# Substitutions in a nanobody directed at a Bacillota single-strand binding protein

The target was a Bacillota protein of the single-strand binding protein family, or possibly one domain of it: MKLFMISGRIKDIRTRISATQRSFLNMHISSSDGASYEISISYEHVFDNRPLEVGDSVMAKGQIISHESEDASGEVHLSYEFIADHITRY

The starting binder was a nanobody (VHH): QLQLVESGGGLVQAGGSMRLSCAASGSTSPSLKGWHRQAPGKQRELVAAIRGSLFIYDDSVKGRFTISRDNTKNTVYLQMNSLKVEDTAVYYCARADYEGNPFKFYWGQGTQVTVSS

Residues are numbered sequentially along each chain, without an antibody numbering scheme. In the starting model, the binder's CDR2 ran alongside the target's first strand, pairing backbone to backbone from target Met1 to Ser7. Binder Leu54 lay against a hydrophobic patch, Arg51 and Asp58 formed salt bridges, and CDR3 reached the target strand bearing Leu78. All structures and binding outcomes described here were computed, and none was measured. Each round modified the best design so far, termed the incumbent.

1. The first round tested Leu54→Phe/Ile56→Val in CDR2. Leu54 had rested against target Phe4, Ile6, Tyr37 and Phe82, and Ile56 against target Ile64. The variant was predicted to lose much of its affinity and was discarded. No reliable complex was obtained. Since both positions stayed hydrophobic, the difficulty may have been one of shape.

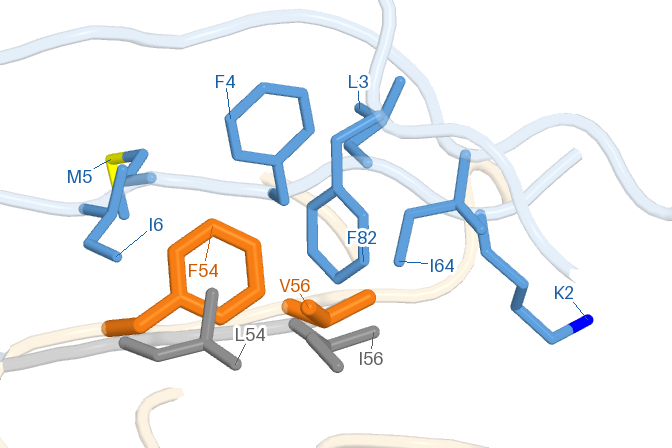
Leu54→Phe/Ile56→Val overlaid on the earlier pose, with old side chains in gray, new ones in orange and target residues, including Phe4, Ile6, Ile64 and Phe82, in blue. Here and below, any dashes link polar atoms that lie close in one sampled model; some don't hold up in repeat predictions, and the text doesn't count them.

2. Arg51→Tyr/Asp58→Glu altered two charged CDR2 residues. Arg51 had formed a salt bridge with target Asp33 and a hydrogen bond to Tyr37, while Asp58 had paired with target Lys2. In the computational screen, binding was predicted to weaken greatly. The variant could not be placed with confidence. Tyrosine lacks arginine's charge and glutamate reaches further than aspartate, so either ion pair could have suffered.

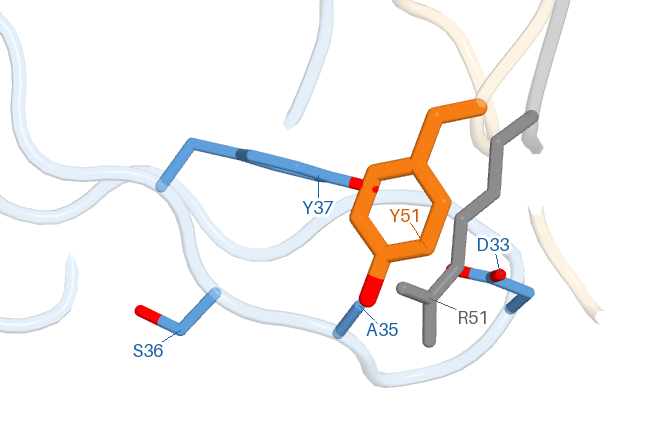
Arg51→Tyr overlaid on the earlier pose, near target Asp33, Ala35 and Tyr37.

3. Arg51→Tyr/Ser53→Arg again replaced the partner of target Asp33, together with a CDR2 serine hydrogen-bonded to target Ser7 and Ser31. Introducing the pair was expected to lower binding sharply. No dependable binding mode emerged, suggesting that an arginine two positions along could not stand in for the one removed.

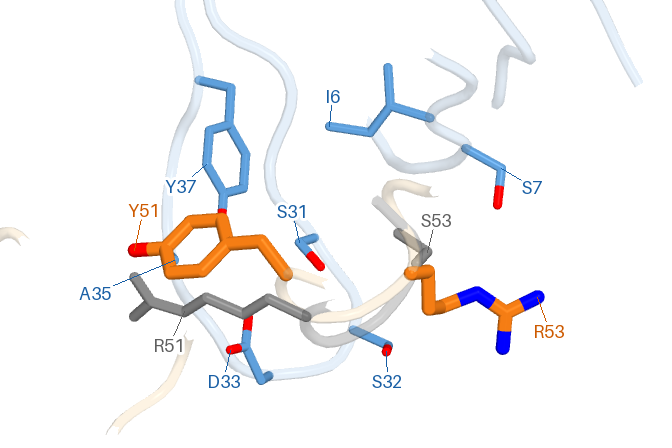
Arg51→Tyr/Ser53→Arg superposed on the earlier pose, with target Ser7, Ser31, Asp33 and Tyr37.

4. Ser53→Lys/Tyr57→Arg changed the same serine and a CDR2 tyrosine whose backbone had paired with target Leu3. The variant was predicted to have far lower affinity. Its position on the target was uncertain, although a long lysine may fit poorly where serine had approached the target strand so closely.

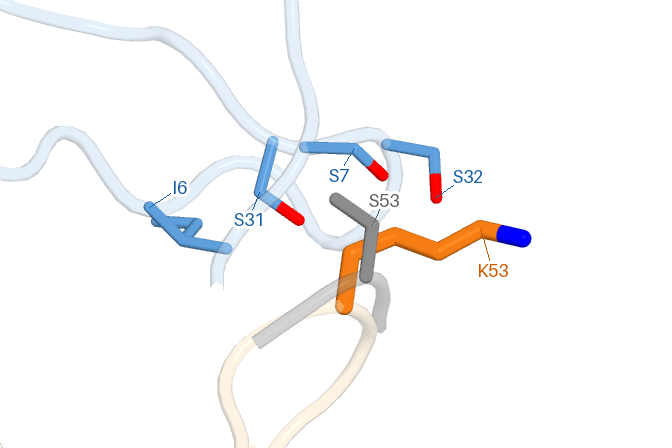
Ser53→Lys beside target Ile6, Ser7, Ser31 and Ser32.

5. Pro30→Lys/Leu54→Phe involved a CDR1 proline that had only grazed target Asp33 and the leucine on the hydrophobic patch. The screen predicted much weaker binding and yielded no trustworthy complex. Phe54 was shared with round 1, which hinted that the ring was too bulky, but it was never tested alone.

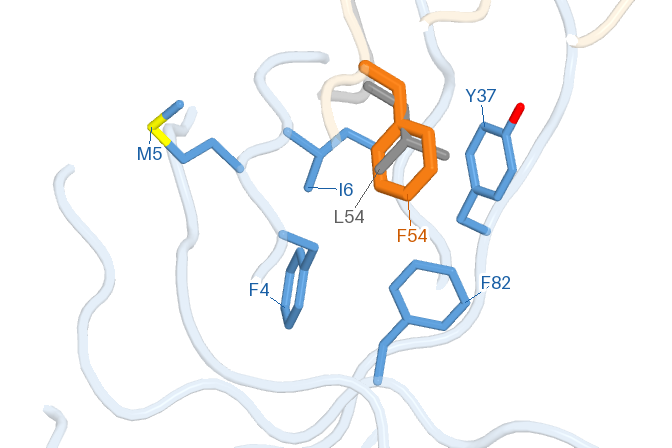
Leu54→Phe overlaid on the earlier pose, among target Phe4, Ile6, Tyr37 and Phe82.

6. Asp58→Glu/Glu99→Trp lengthened the partner of target Lys2 and replaced a CDR3 residue with no persistent target contact. Introducing both lowered computed binding severely. Without a reliable model, disturbance of the salt bridge could not be distinguished from an effect of tryptophan on the loop.

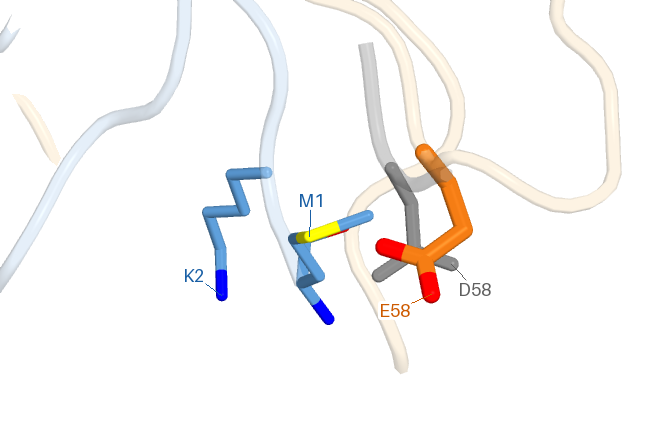
Asp58→Glu beside target Met1 and Lys2.

7. Ser53→Gly/Ile56→Leu modified the CDR2 contacts with target Ser7 and Ser31 and with target Ile64, respectively. The variant was predicted to suffer a large loss of affinity. Its placement was unresolved; glycine may have loosened the loop, or leucine's different branching may have spoiled the fit.

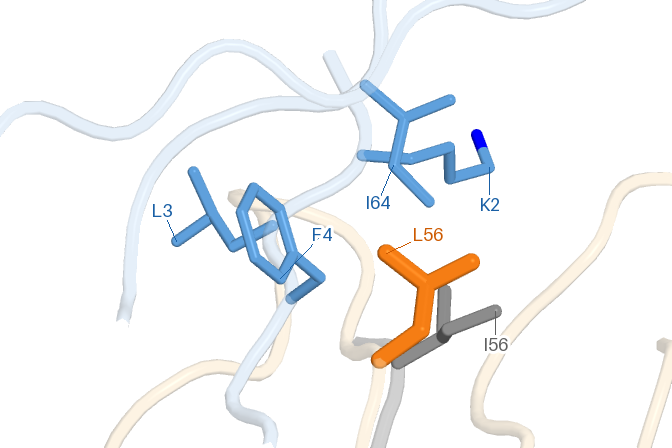
Ile56→Leu superposed on the earlier pose, near target Phe4 and Ile64.

8. Leu54→Gln/Ile56→Met revisited the residues facing the target's hydrophobic patch and Ile64. Binding was predicted to weaken markedly, so the starting design remained the incumbent. No credible complex was found, plausibly because burying a polar amide among mostly nonpolar side chains is costly.

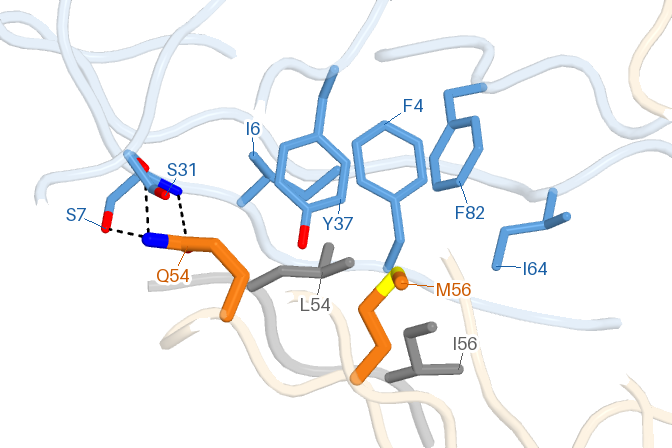
Leu54→Gln/Ile56→Met with target Phe4, Ile6, Tyr37, Ile64 and Phe82.

9. Tyr57→Phe/Asn101→Pro removed a hydroxyl from the residue paired with target Leu3 and replaced a CDR3 asparagine hydrogen-bonded to the backbone of target Leu78. Introducing them was predicted to raise binding, and the variant became the incumbent. Phe57 kept the backbone bond and Pro101 lay against target His77, while binder Ser53 lost its packing against target Ser7. Proline may have stiffened CDR3 while adding a contact, but the two substitutions were not separated.

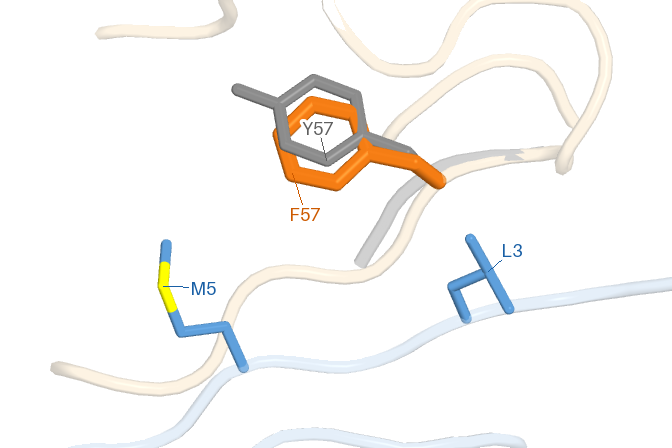
Tyr57→Phe beside target Leu3 and Met5.

10. Ile56→Met/Pro102→Tyr changed the neighbour of target Ile64 and a CDR3 proline that had scarcely reached target Glu75. The variant was predicted to gain affinity and was carried forward. Met56 touched target Tyr80 as well as Ile64, and Tyr102 lay against target His77 and Leu78 while hydrogen-bonding to Ser69. Binder Phe103 gained a backbone bond with target Leu78, and framework Glu45 a salt bridge with target Lys2, although Ser53 lost its backbone pairing with target Ser7. The broader interface probably explained the gain. Acceptance of Met56 here also pointed to Gln54 as the likelier liability in round 8.

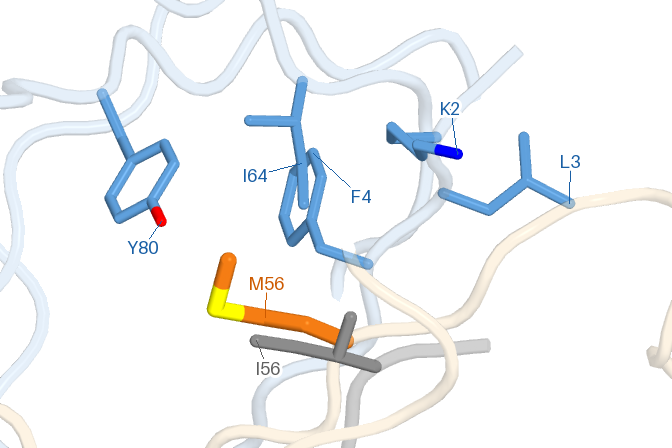
Ile56→Met near target Phe4, Ile64 and Tyr80.

11. Asp58→Glu/Phe105→Leu altered the aspartate paired with target Lys2 and a CDR3 ring resting on target Leu78. The screen predicted weaker binding, and the incumbent stood. Leu105 still met Leu78, but Glu58 left Lys2 to bond with the backbone of target Met1. Binder Glu45 and Leu46 also lost their polar bonds to Lys2, suggesting that one extra methylene could upset this network despite conserving the charge.

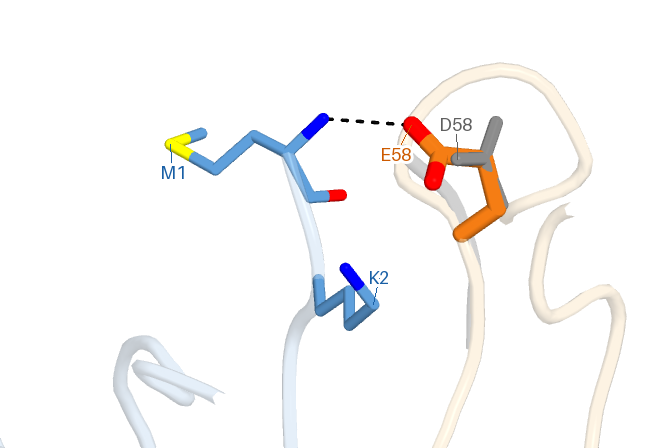
Asp58→Glu with target Met1 and Lys2.

12. Phe55→Ile/Ala96→Gly replaced a CDR2 residue paired through its backbone with target Met5 and a CDR3 alanine without a stable target contact. Introducing them was expected to raise binding, and both were retained. Ile55 preserved the pairing, and Gly96 made no lasting contact. Elsewhere, binder Leu32 met target Tyr80 and binder Lys104 formed a salt bridge with target Glu75, while the bridge from Arg51 to target Asp33 lapsed. Contacts at the substituted positions did not explain the gain, which may have been indirect.

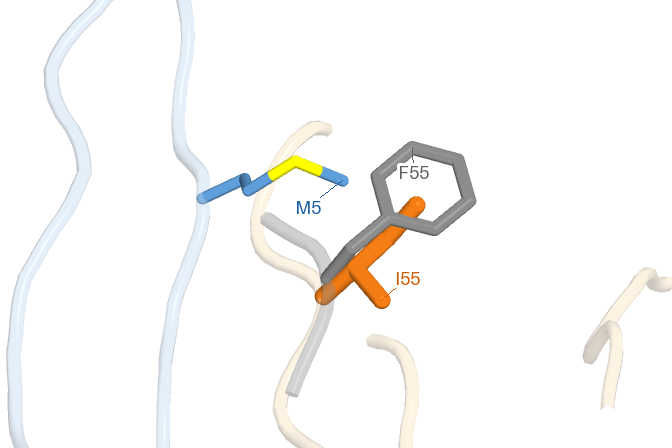
Phe55→Ile beside target Met5.

13. Gly52→Glu/Ser53→Pro changed adjacent CDR2 residues, which had hydrogen-bonded to target Asp33 and to the backbone of target Ser7, respectively. The variant was predicted to lose considerable affinity and was rejected. Glu52 only brushed target Ser31, Asp33 and Tyr37, and Pro53 sat against target Ser7 and Ser31. Both hydrogen bonds disappeared, as did that from Leu46 to target Lys2. These losses, perhaps with repulsion between Glu52 and Asp33, apparently outweighed a new contact between Met56 and target Phe82.

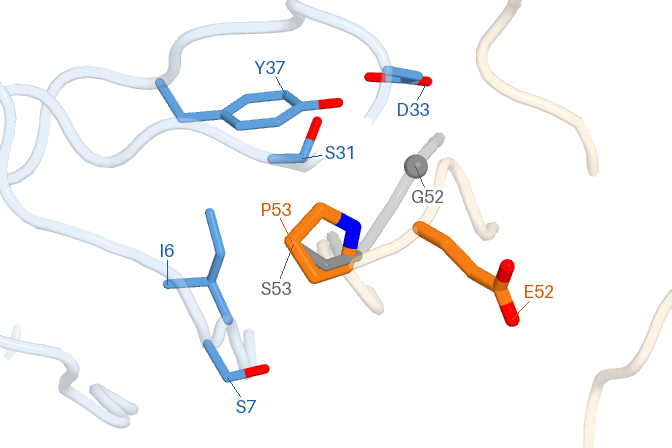
Gly52→Glu/Ser53→Pro among target Ser7, Ser31, Asp33 and Tyr37.

14. Phe57→Val/Phe105→Val replaced two rings, the first by now lying against target Leu3 and Met5, the second against target Leu78. Binding was predicted to weaken drastically, and no convincing complex was obtained. Valine may have been too short to maintain packing at one or both sites.

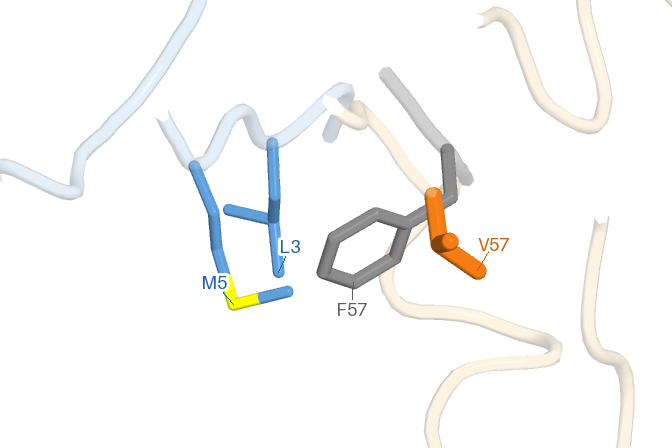
Phe57→Val overlaid on the earlier pose, beside target Leu3 and Met5.

15. Tyr102→Leu/Phe105→Tyr was confined to CDR3, where Tyr102 had covered target His77, Leu78 and Ser79, and Phe105 had touched Leu78. Introducing the pair lowered modelled binding. Leu102 retained only His77, and Tyr105 merely skimmed target Tyr80. Binder Phe103 lost its backbone bond to Leu78, and both it and Leu32 lost their packing against Tyr80. Although Arg51 regained its salt bridge, CDR3 seemed less well seated.

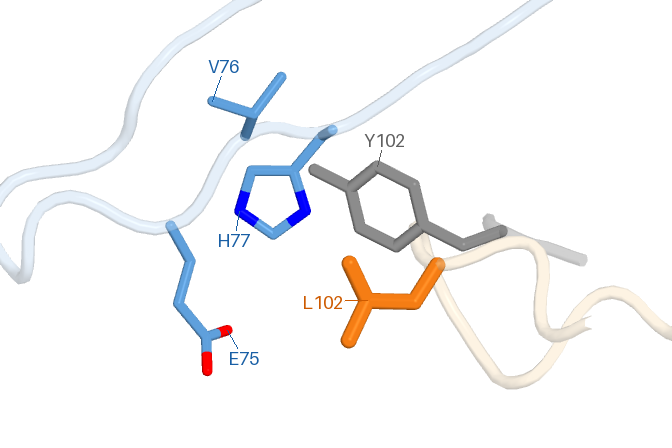
Tyr102→Leu near target Glu75, Val76 and His77, with the earlier binder laid onto the new pose.

16. Phe57→Glu/Phe103→Ile replaced the ring over target Leu3 and Met5 and a CDR3 residue that had paired with target Leu78 and touched Tyr80. The variant was predicted to keep roughly the affinity of the incumbent, which stayed in place. Both backbone bonds survived, and Ile103 contacted Leu78 and Tyr80. Packing at position 57 vanished, along with contacts from binder Leu32, Tyr102 and Lys104 to target Tyr80, Leu78 and Glu75, respectively. The ring at 57 thus appeared dispensable, unless Ile103 compensated, casting suspicion on Val105 in round 14.

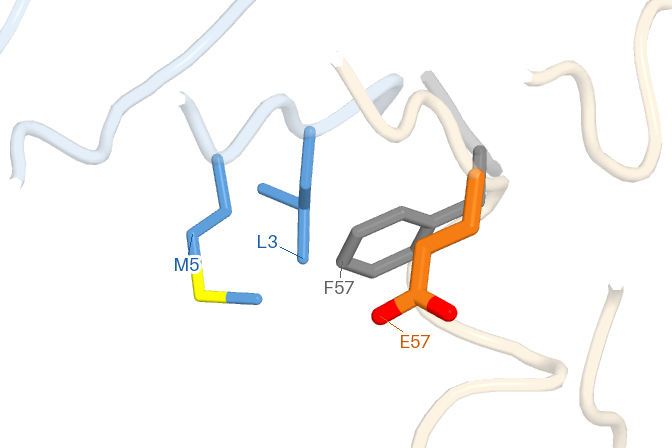
Phe57→Glu beside target Leu3 and Met5.

17. Phe103→Trp/Phe105→Tyr enlarged the CDR3 rings resting on target Tyr80 and Leu78, respectively. The screen predicted weaker binding. Both residues kept their contacts, and Tyr105 added a hydrogen bond to Tyr80, but binder Leu32 parted from Tyr80 and binder Tyr102 from Leu78. Crowding was possible, although the same losses had been tolerated in round 16, so the contacts did not fully explain the result.

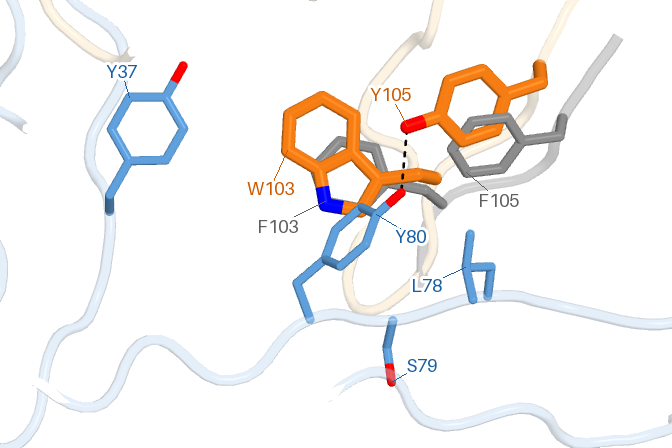
Phe103→Trp/Phe105→Tyr with target Tyr37, Leu78, Ser79 and Tyr80.

18. Ser53→His/Phe105→Val changed the serine bonded to the backbone of target Ser7 and the ring on target Leu78. Introducing them was expected to lower binding steeply. The complex could not be modelled reliably. Either substitution might have been responsible, since every earlier variant lacking Ser53 or carrying Val105 had fared similarly.

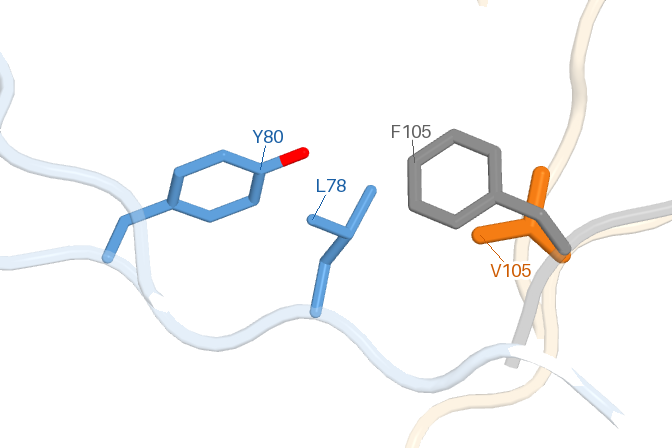
Phe105→Val superposed on the earlier pose, near target Leu78 and Tyr80.

19. Phe57→Arg/Phe105→Lys placed positive charges where rings had met target Leu3, Met5 and Leu78. The variant was predicted to lose much of its affinity. Arg57 kept the backbone pairing, but Lys105 hardly reached Leu78. Binder Tyr102 lost target Leu78 and Ser79, and Leu32 lost target Tyr80, although the Arg51 salt bridge returned. Because position 57 had tolerated a charge, albeit a negative one, lysine in the hydrophobic CDR3 contact was the likelier cause.

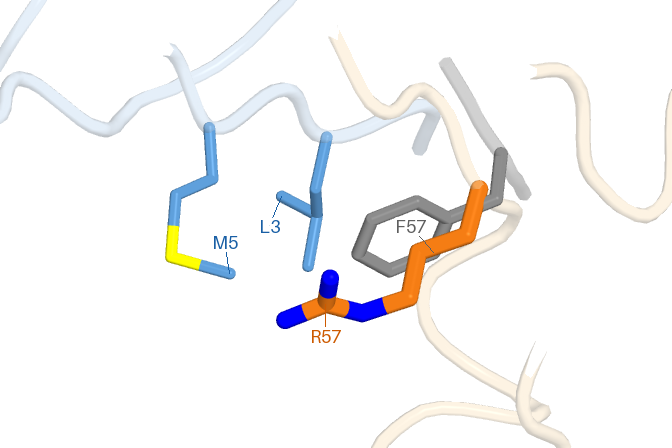
Phe57→Arg beside target Leu3 and Met5.

The best design overall came from round 12. It carried Phe55→Ile/Ile56→Met/Tyr57→Phe/Ala96→Gly/Asn101→Pro/Pro102→Tyr and was predicted to bind far better than the starting nanobody, through a confidently modelled interface.

Its sequence was: QLQLVESGGGLVQAGGSMRLSCAASGSTSPSLKGWHRQAPGKQRELVAAIRGSLIMFDDSVKGRFTISRDNTKNTVYLQMNSLKVEDTAVYYCARGDYEGPYFKFYWGQGTQVTVSS

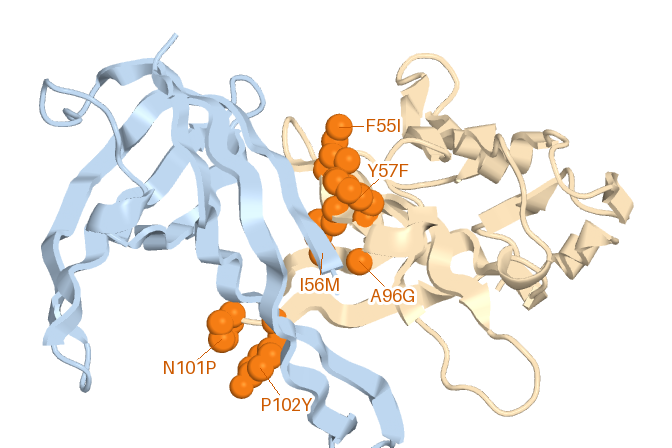
The whole final complex, with the target in pale blue, the binder in pale orange and the side chains that differ from the start as orange spheres.

Taken together, the predictions favoured a binder that pairs its backbone with two target strands: through positions 55, 57 and 59 with target Met5, Leu3 and Met1, and through position 103 with target Leu78. Because substitutions always came in pairs, preferences at single positions remain inferences. In CDR2, the favoured residues were the small Gly52 and Ser53, leucine at 54 on the hydrophobic patch, and methionine at 56 spanning target Ile64 and Tyr80. Aspartate at 58, assisted by Glu45 and Leu46, suited target Lys2. Arg51 was best retained, although its salt bridge appeared dispensable, whereas positions 55 and 57 accepted more than one side chain.

In CDR3, the predictions favoured proline at 101, tyrosine at 102, phenylalanine or possibly isoleucine at 103, and phenylalanine at 105, with the loop covering target His77 to Tyr80 and Lys104 pairing with target Glu75. They disfavoured variants that replaced Ser53, put an aromatic or polar residue at 54, lengthened Asp58 to glutamate, or made position 105 smaller, more polar or charged.